# A minibinder for an Actinomycetota ferredoxin subunit

Target, a nitrite reductase/ring-hydroxylating ferredoxin subunit: MRVLDSDTDGRVTACREDELGDGERLLLKVGRRRIGLFRVDGRFFALHGVCPHAGGALCEGPLTGTTRTADDFFGFEYEREGRVLRCAWHGWEFDVESGQSLADPGLRARSYPVRIDDGAVVIDLRPPRRTTT

Starting binder, 92 residues: QKPIEILSYEELKKMTIDEFIKAIAPGDKADFKDPDIAEAIYWSNIVSFYEKLKSKKEKRKLIRMLARLYRKSKNPDFREILANAIGDARAQ

This is the structural model for those sequences.
């Protein structure tokens, strides 16, 4: 777990881009907020590290795929390899990019914008600026 | 007051805007023993309720009522939760 502080704009520099390989994660604590940073297929995704179901350690769970019934219904297909985050406590499955639960449309973990700034991975913890448009 | 628990999609579907606001408003006076956990639950409930609303008119009504709770609240953790959820819901 890397303990960090946000800057005055609510952004945090989590790591260097080359510190985190595909399929790897970095667990962060920014103030009291737990965050998981993931690299998947060259892209970075950040999720709130607390499962909204019952407060479990969401970002400490396995990052795998999921199984569905094949279209011909005579078997199963394994899909979404490396994109399904399974909560360590109760096994709820979430899409790592969006934080959306696969099973319940009403269950969602907060995701945060991530960008690369001069080789640094920067997470934006502030809500999007509200506009009149 | 006890913080609200997570609401399933089936539970959210049954609620009107007024019922939902009534369910979350006690967060102003809740003792958040772990505000990070409370944030995860409230954020999920609010954003998911927003998403299930069918019309822009209903979505605007929800945002107005959430903003009213935010302005009235003296609980800094609840205010932060509301601000984050309002911002993220509107960005979608």

The target site has an arginine-rich patch (R32, R33, R34) near H48, a loop from V50 to G55, a stretch from D104 to R110, and a tail including P127, P128 and R130. The binder meets it with helices 3 and 5 and residues near its N-terminus. Structures and rankings here are all computed, and no affinity is measured.

Each round mutates the baseline, the best binder so far.

## Helix 3 and its flanks

Round 1 combines S8->P and W43->Y and is predicted to bind more tightly. On helix 3, tryptophan lies along target R108, A109 and R110, while the smaller tyrosine keeps only R110 and binder S44 settles against R108. Loop position 8 only grazes target D104 either way. The contacts do not clearly explain the gain. Both mutations enter the baseline.

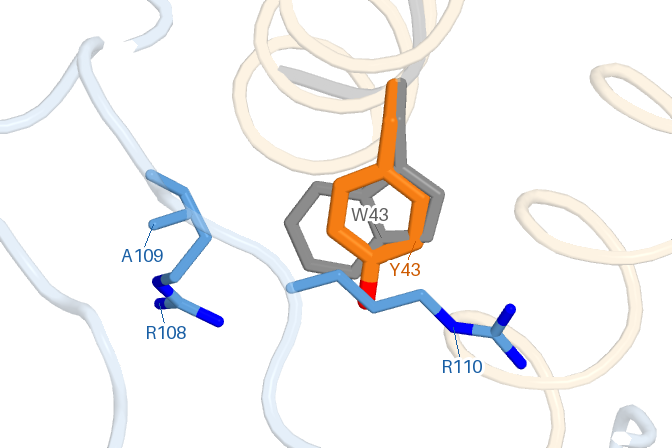
W43->Y beside target R108, A109 and R110, with the old side chain gray, the new one orange and target residues blue. Only one of the repeated predictions is pictured each time, with dashes for its possible hydrogen bonds; only those that persist from model to model count as bonds in the text.

Round 2, S48->T with N84->I, is strongly disfavored by the calculation. Position 48 on helix 3 still hydrogen-bonds to the backbone of target G106, and position 84 on helix 5 still meets R110. The losses lie elsewhere, including binder Y9's hydrogen bond to target D104 and binder D36's salt bridge to R32. The baseline stays.

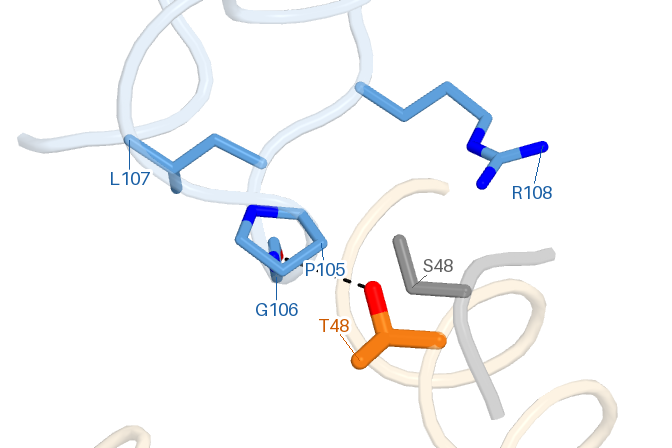
S48->T with target P105, G106, L107 and R108.

In round 3, E80->F and A91->S on helix 5 rank far lower. The variant cannot be placed reliably on the target. Phenylalanine cannot replace the glutamate's salt bridges to target R32 and R33, a plausible cost, though the change beside P128 and R130 may also matter.

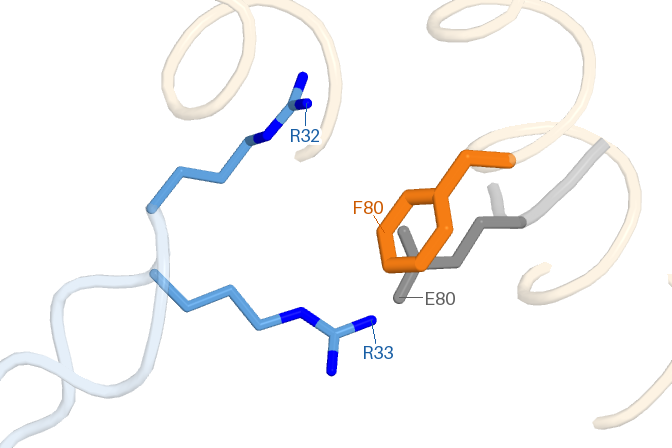
E80->F with target R32 and R33.

## The N-terminal region and helix 3

Round 4 brings I6->H, K33->P, S48->T and N84->I, which together are predicted to boost binding. The loop histidine gives up target P52, keeps H53 and L107, and adds a hydrogen bond to D104 that isoleucine cannot make. T48 also reaches target P105, I84 reaches P127, and position 33 has no lasting contact. Since the last two mutations fared badly as a pair in round 2, H6 or P33 probably changes their context. All four join the baseline.

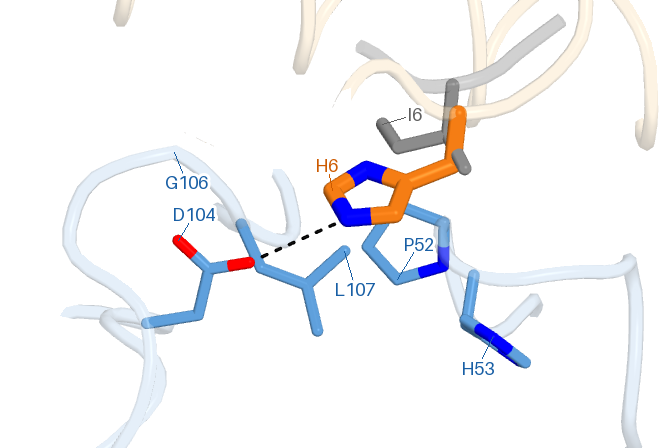
I6->H among target P52, H53, D104, G106 and L107.

With H6->N, P8->M, E39->L and E80->P, round 5 is predicted to bind far more weakly. N6 bonds to the backbone of target H53 but loses D104 and L107, while M8 finds W92 and D104. Neither L39 nor P80 can bridge to target R32 and R33, and losing that charge pairing may outweigh the new contacts.

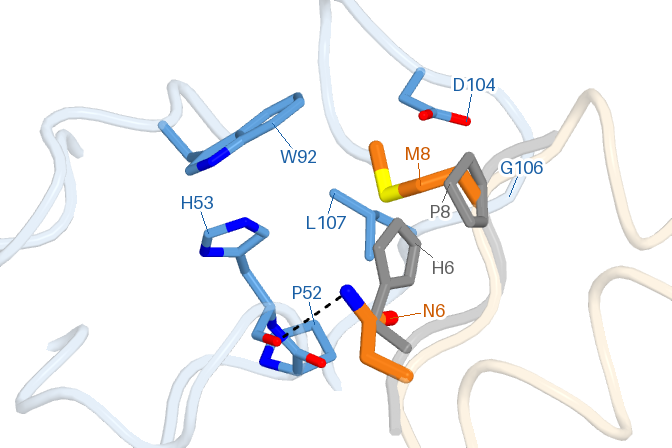
H6->N and P8->M near target P52, H53, W92, D104, G106 and L107.

Round 6 tries Y9->E and A40->L and ranks far lower, with no dependable binding geometry. In the baseline, Y9 on helix 1 covers target P105 and G106, and A40 on helix 3 sits against V50. Glutamate may be repelled by target D104, or leucine may crowd a space suited to alanine.

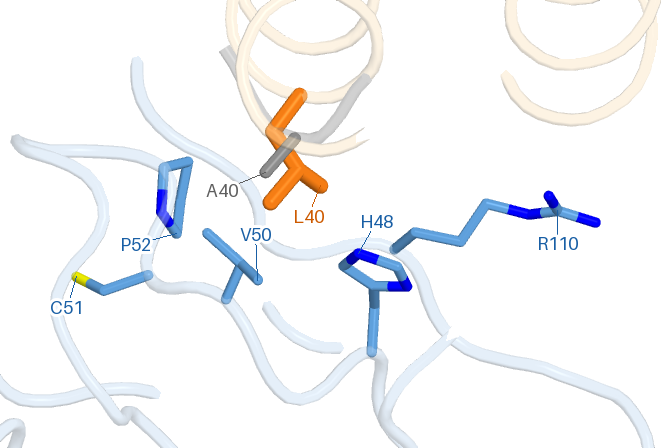
A40->L near target H48, V50, C51, P52 and R110.

Round 7 makes the reversion T48->S and ranks about level with the baseline. Serine keeps the hydrogen bond to target G106 but loses P105, and binder S44 and V47 lose packing against R108. Threonine's extra methyl appears dispensable here, though the baseline retains it.

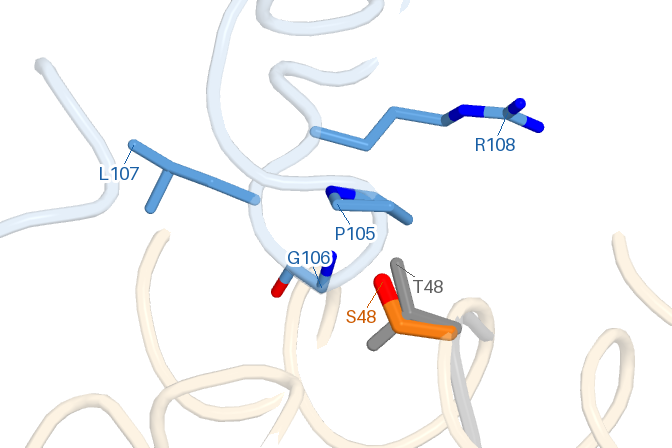
T48->S with target P105, G106, L107 and R108.

Y9->W, Y43->H, E51->K and D88->E, in round 8, are predicted to diminish binding. W9 still covers target P105 and G106 but lacks the backbone hydrogen bond to D104. H43 and E88 both stay with R110. On helix 3, K51 turns a salt bridge with target R108 into a meeting of like charges, a likely but unisolated cost.

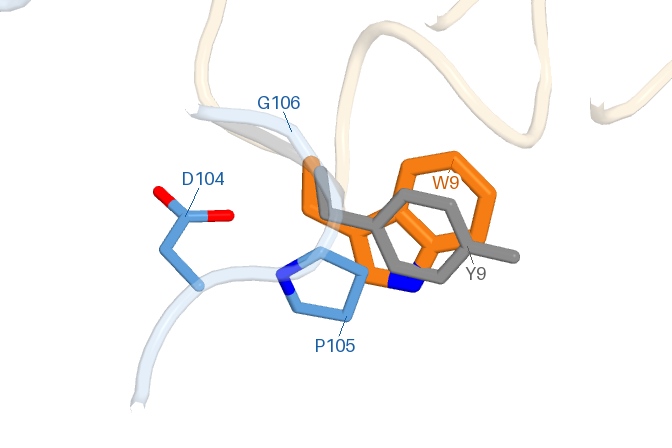
Y9->W with target D104, P105 and G106.

## Helix 3 at the arginine patch

The calculation heavily disfavors round 9, which carries D36->Q, E39->R, A40->G and I84->M. No trustworthy complex emerges. In the baseline, D36 pairs with target R32 and R34, and E39 with R32 and R33. Neutralizing one acid and reversing the other probably suits this positive patch poorly, and glycine may also loosen the helix.

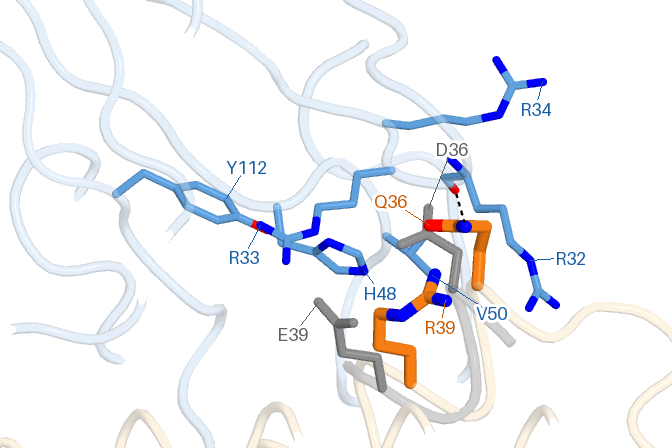
D36->Q and E39->R near target R32, R33, R34, H48, V50 and Y112.

Round 10, I37->E alone, leaves predicted binding essentially unchanged. Glutamate touches target V50 and G55 just as isoleucine does, so the position apparently need not be hydrophobic. The baseline keeps isoleucine.

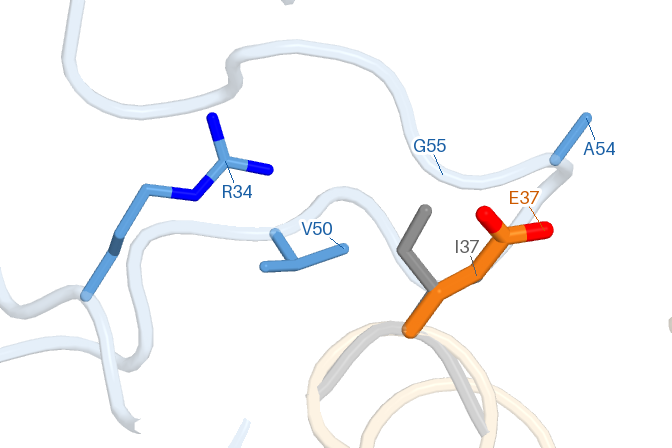
I37->E with target R34, V50, A54 and G55.

Round 11 tests I37->L, which ranks lower. Leucine keeps target V50 but loses G55, while binder A40 gains P52. Taken with round 10, this suggests that reaching G55 matters more than a greasy side chain.

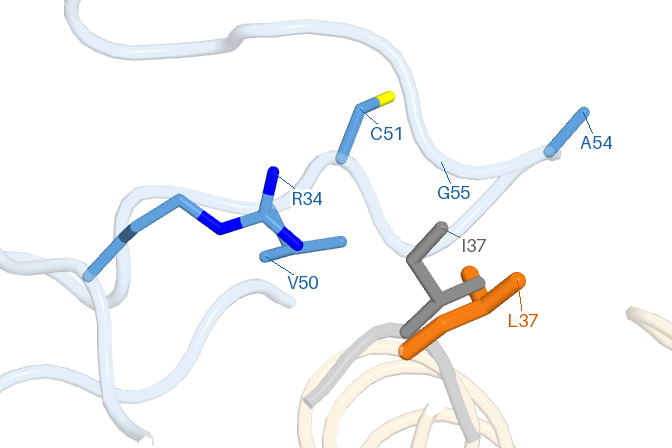
I37->L with target R34, V50, C51, A54 and G55.

In round 12, E39->P is predicted to diminish binding sharply. Proline abandons the salt bridges to target R32 and R33 and the contact with H48, and binder P35 and D36 lose their bonds to R32. Both the missing charge and proline's distortion of the helix could contribute.

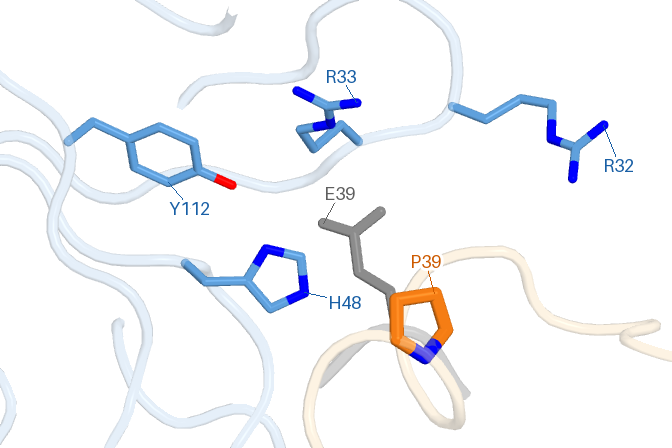
E39->P with target R32, R33, H48 and Y112.

## Helices 3 and 5 across the site

Round 13 introduces A83->Y on helix 5 and is favored by the calculation. Alanine scarcely reaches target P127, whereas tyrosine rests against it. Aromatic rings pack well with proline, which likely explains the gain. Y83 enters the baseline.

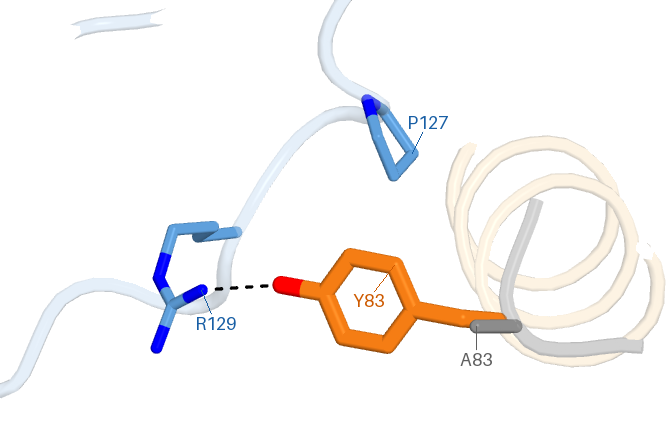
A83->Y with target P127 and R129.

Round 14 pairs D36->L with T48->V and is predicted to bind much more weakly. Leucine touches target R32 and R33 but forfeits the salt bridge to R32 and the hydrogen bonds to H48 and the R34 backbone. Valine, lacking a hydroxyl, loses the bond to target G106. Either polar loss could be responsible.

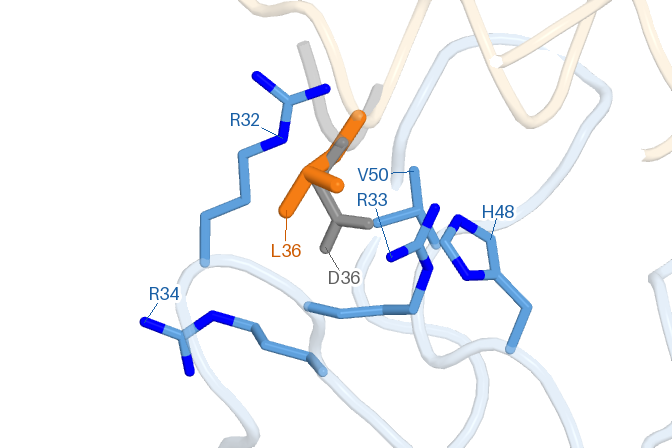
D36->L with target R32, R33, R34, H48 and V50.

For I37->Q, E39->Y, G87->S and D88->K, round 15 ranks far lower. Q37 retains target V50 and G55, and S87 meets P127 and P128. Y39 gains a hydrogen bond to target R110 but loses the bridges to R32 and R33, and K88 loses the bridge to R110. Removing acids again looks costly.

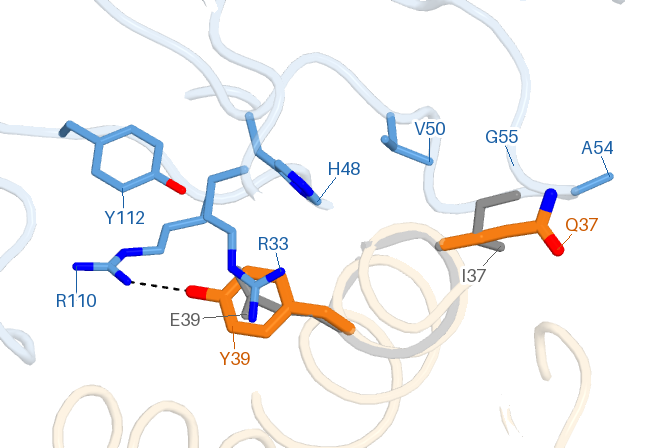
E39->Y and I37->Q near target R33, H48, V50, A54, G55, R110 and Y112.

Round 16, E39->R with E80->R, is strongly disfavored. The variant has no well-defined placement. Both glutamates pair with target R32 and R33 in the baseline, so arginines there presumably replace attraction with repulsion.

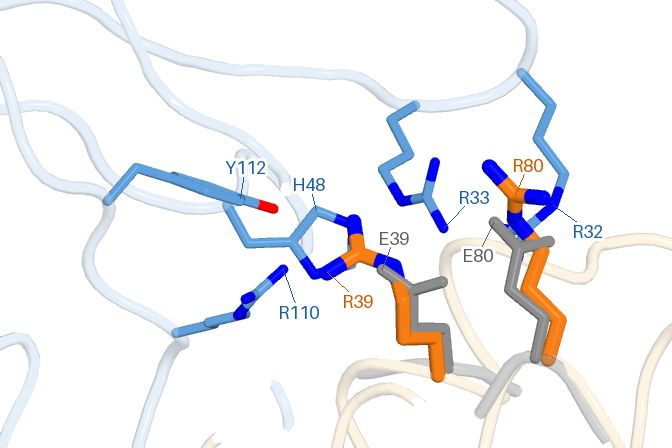
E39->R and E80->R, with the variant laid onto the earlier design's pose, near target R32, R33, H48, R110 and Y112.

## Helix 5 and the target's tail

Round 17 combines Y9->M, I84->Y, G87->V and R90->W and is predicted to bind more weakly. M9 preserves the tyrosine's contacts, Y84 adds target R126 and P127, and V87 meets P127 and T131. W90 removes a like charge near target R130 but finds no stable partner. Binder H6 loses its bond to D104 and A91 leaves P128, perhaps offsetting the added packing.

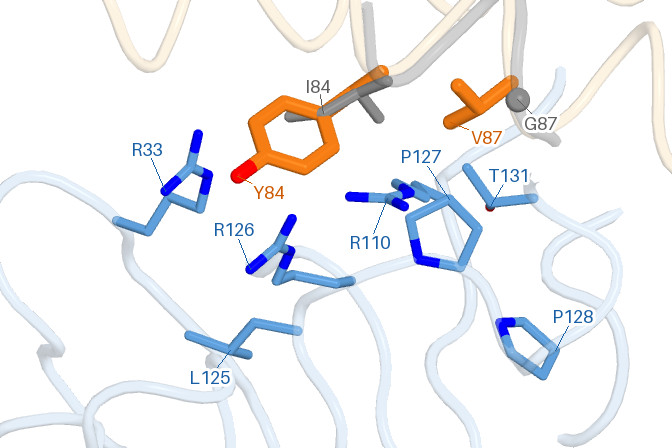
I84->Y and G87->V near target R33, R110, L125, R126, P127, P128 and T131.

In round 18, E51->W, Y83->F, D88->N and A91->K rank far lower. F83 still meets target P127, and K91 still meets P128. W51 and N88, however, give up the salt bridges to target R108 and R110, the most plausible source of the drop.

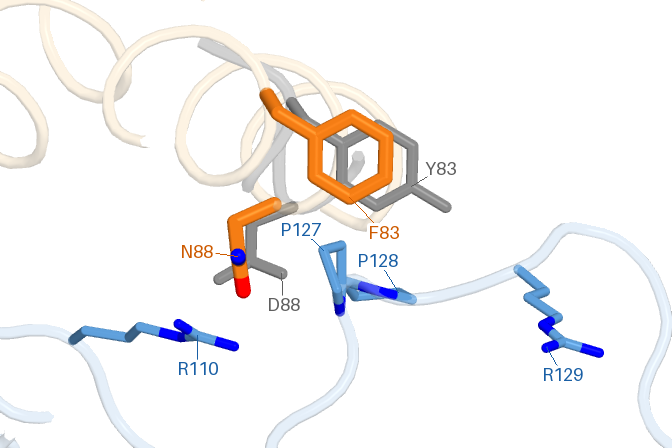
D88->N and Y83->F with target R110, P127, P128 and R129.

## The whole interface

The best design comes from round 13 and carries I6->H, S8->P, K33->P, W43->Y, S48->T, A83->Y and N84->I. It ranks far higher than the start, with a confidently predicted interface.

Its sequence: QKPIEHLPYEELKKMTIDEFIKAIAPGDKADFPDPDIAEAIYYSNIVTFYEKLKSKKEKRKLIRMLARLYRKSKNPDFREILYIAIGDARAQ

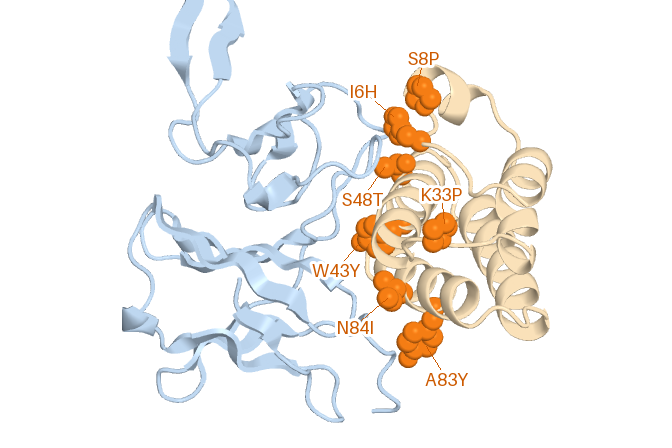
The final complex, with the target pale blue, the binder pale orange and side chains that differ from the start as orange spheres.

The predictions favor acids facing this target's arginines: binder D36, E39 and E80 at the R32 patch, E51 at R108, and D88 at R110. Every variant that removes one of these charges ranks lower, although only position 39 is changed alone.

Along the target's G106 backbone, the models favor small hydroxyl side chains, with serine at binder position 44 and serine or threonine at 48. They also favor tyrosine at 83 against target P127, and isoleucine or glutamate at 37, reaching V50 and G55. Binder H6 and Y9 near target D104, A40 against V50, and Y43 and I84 against R110 complete the preferred arrangement, though their separate contributions are untested.

The calculations argue against positive or uncharged replacements for the acids, proline at 39 and leucine at 37, and more tentatively against bulk at 40 or losing the hydroxyl at 48.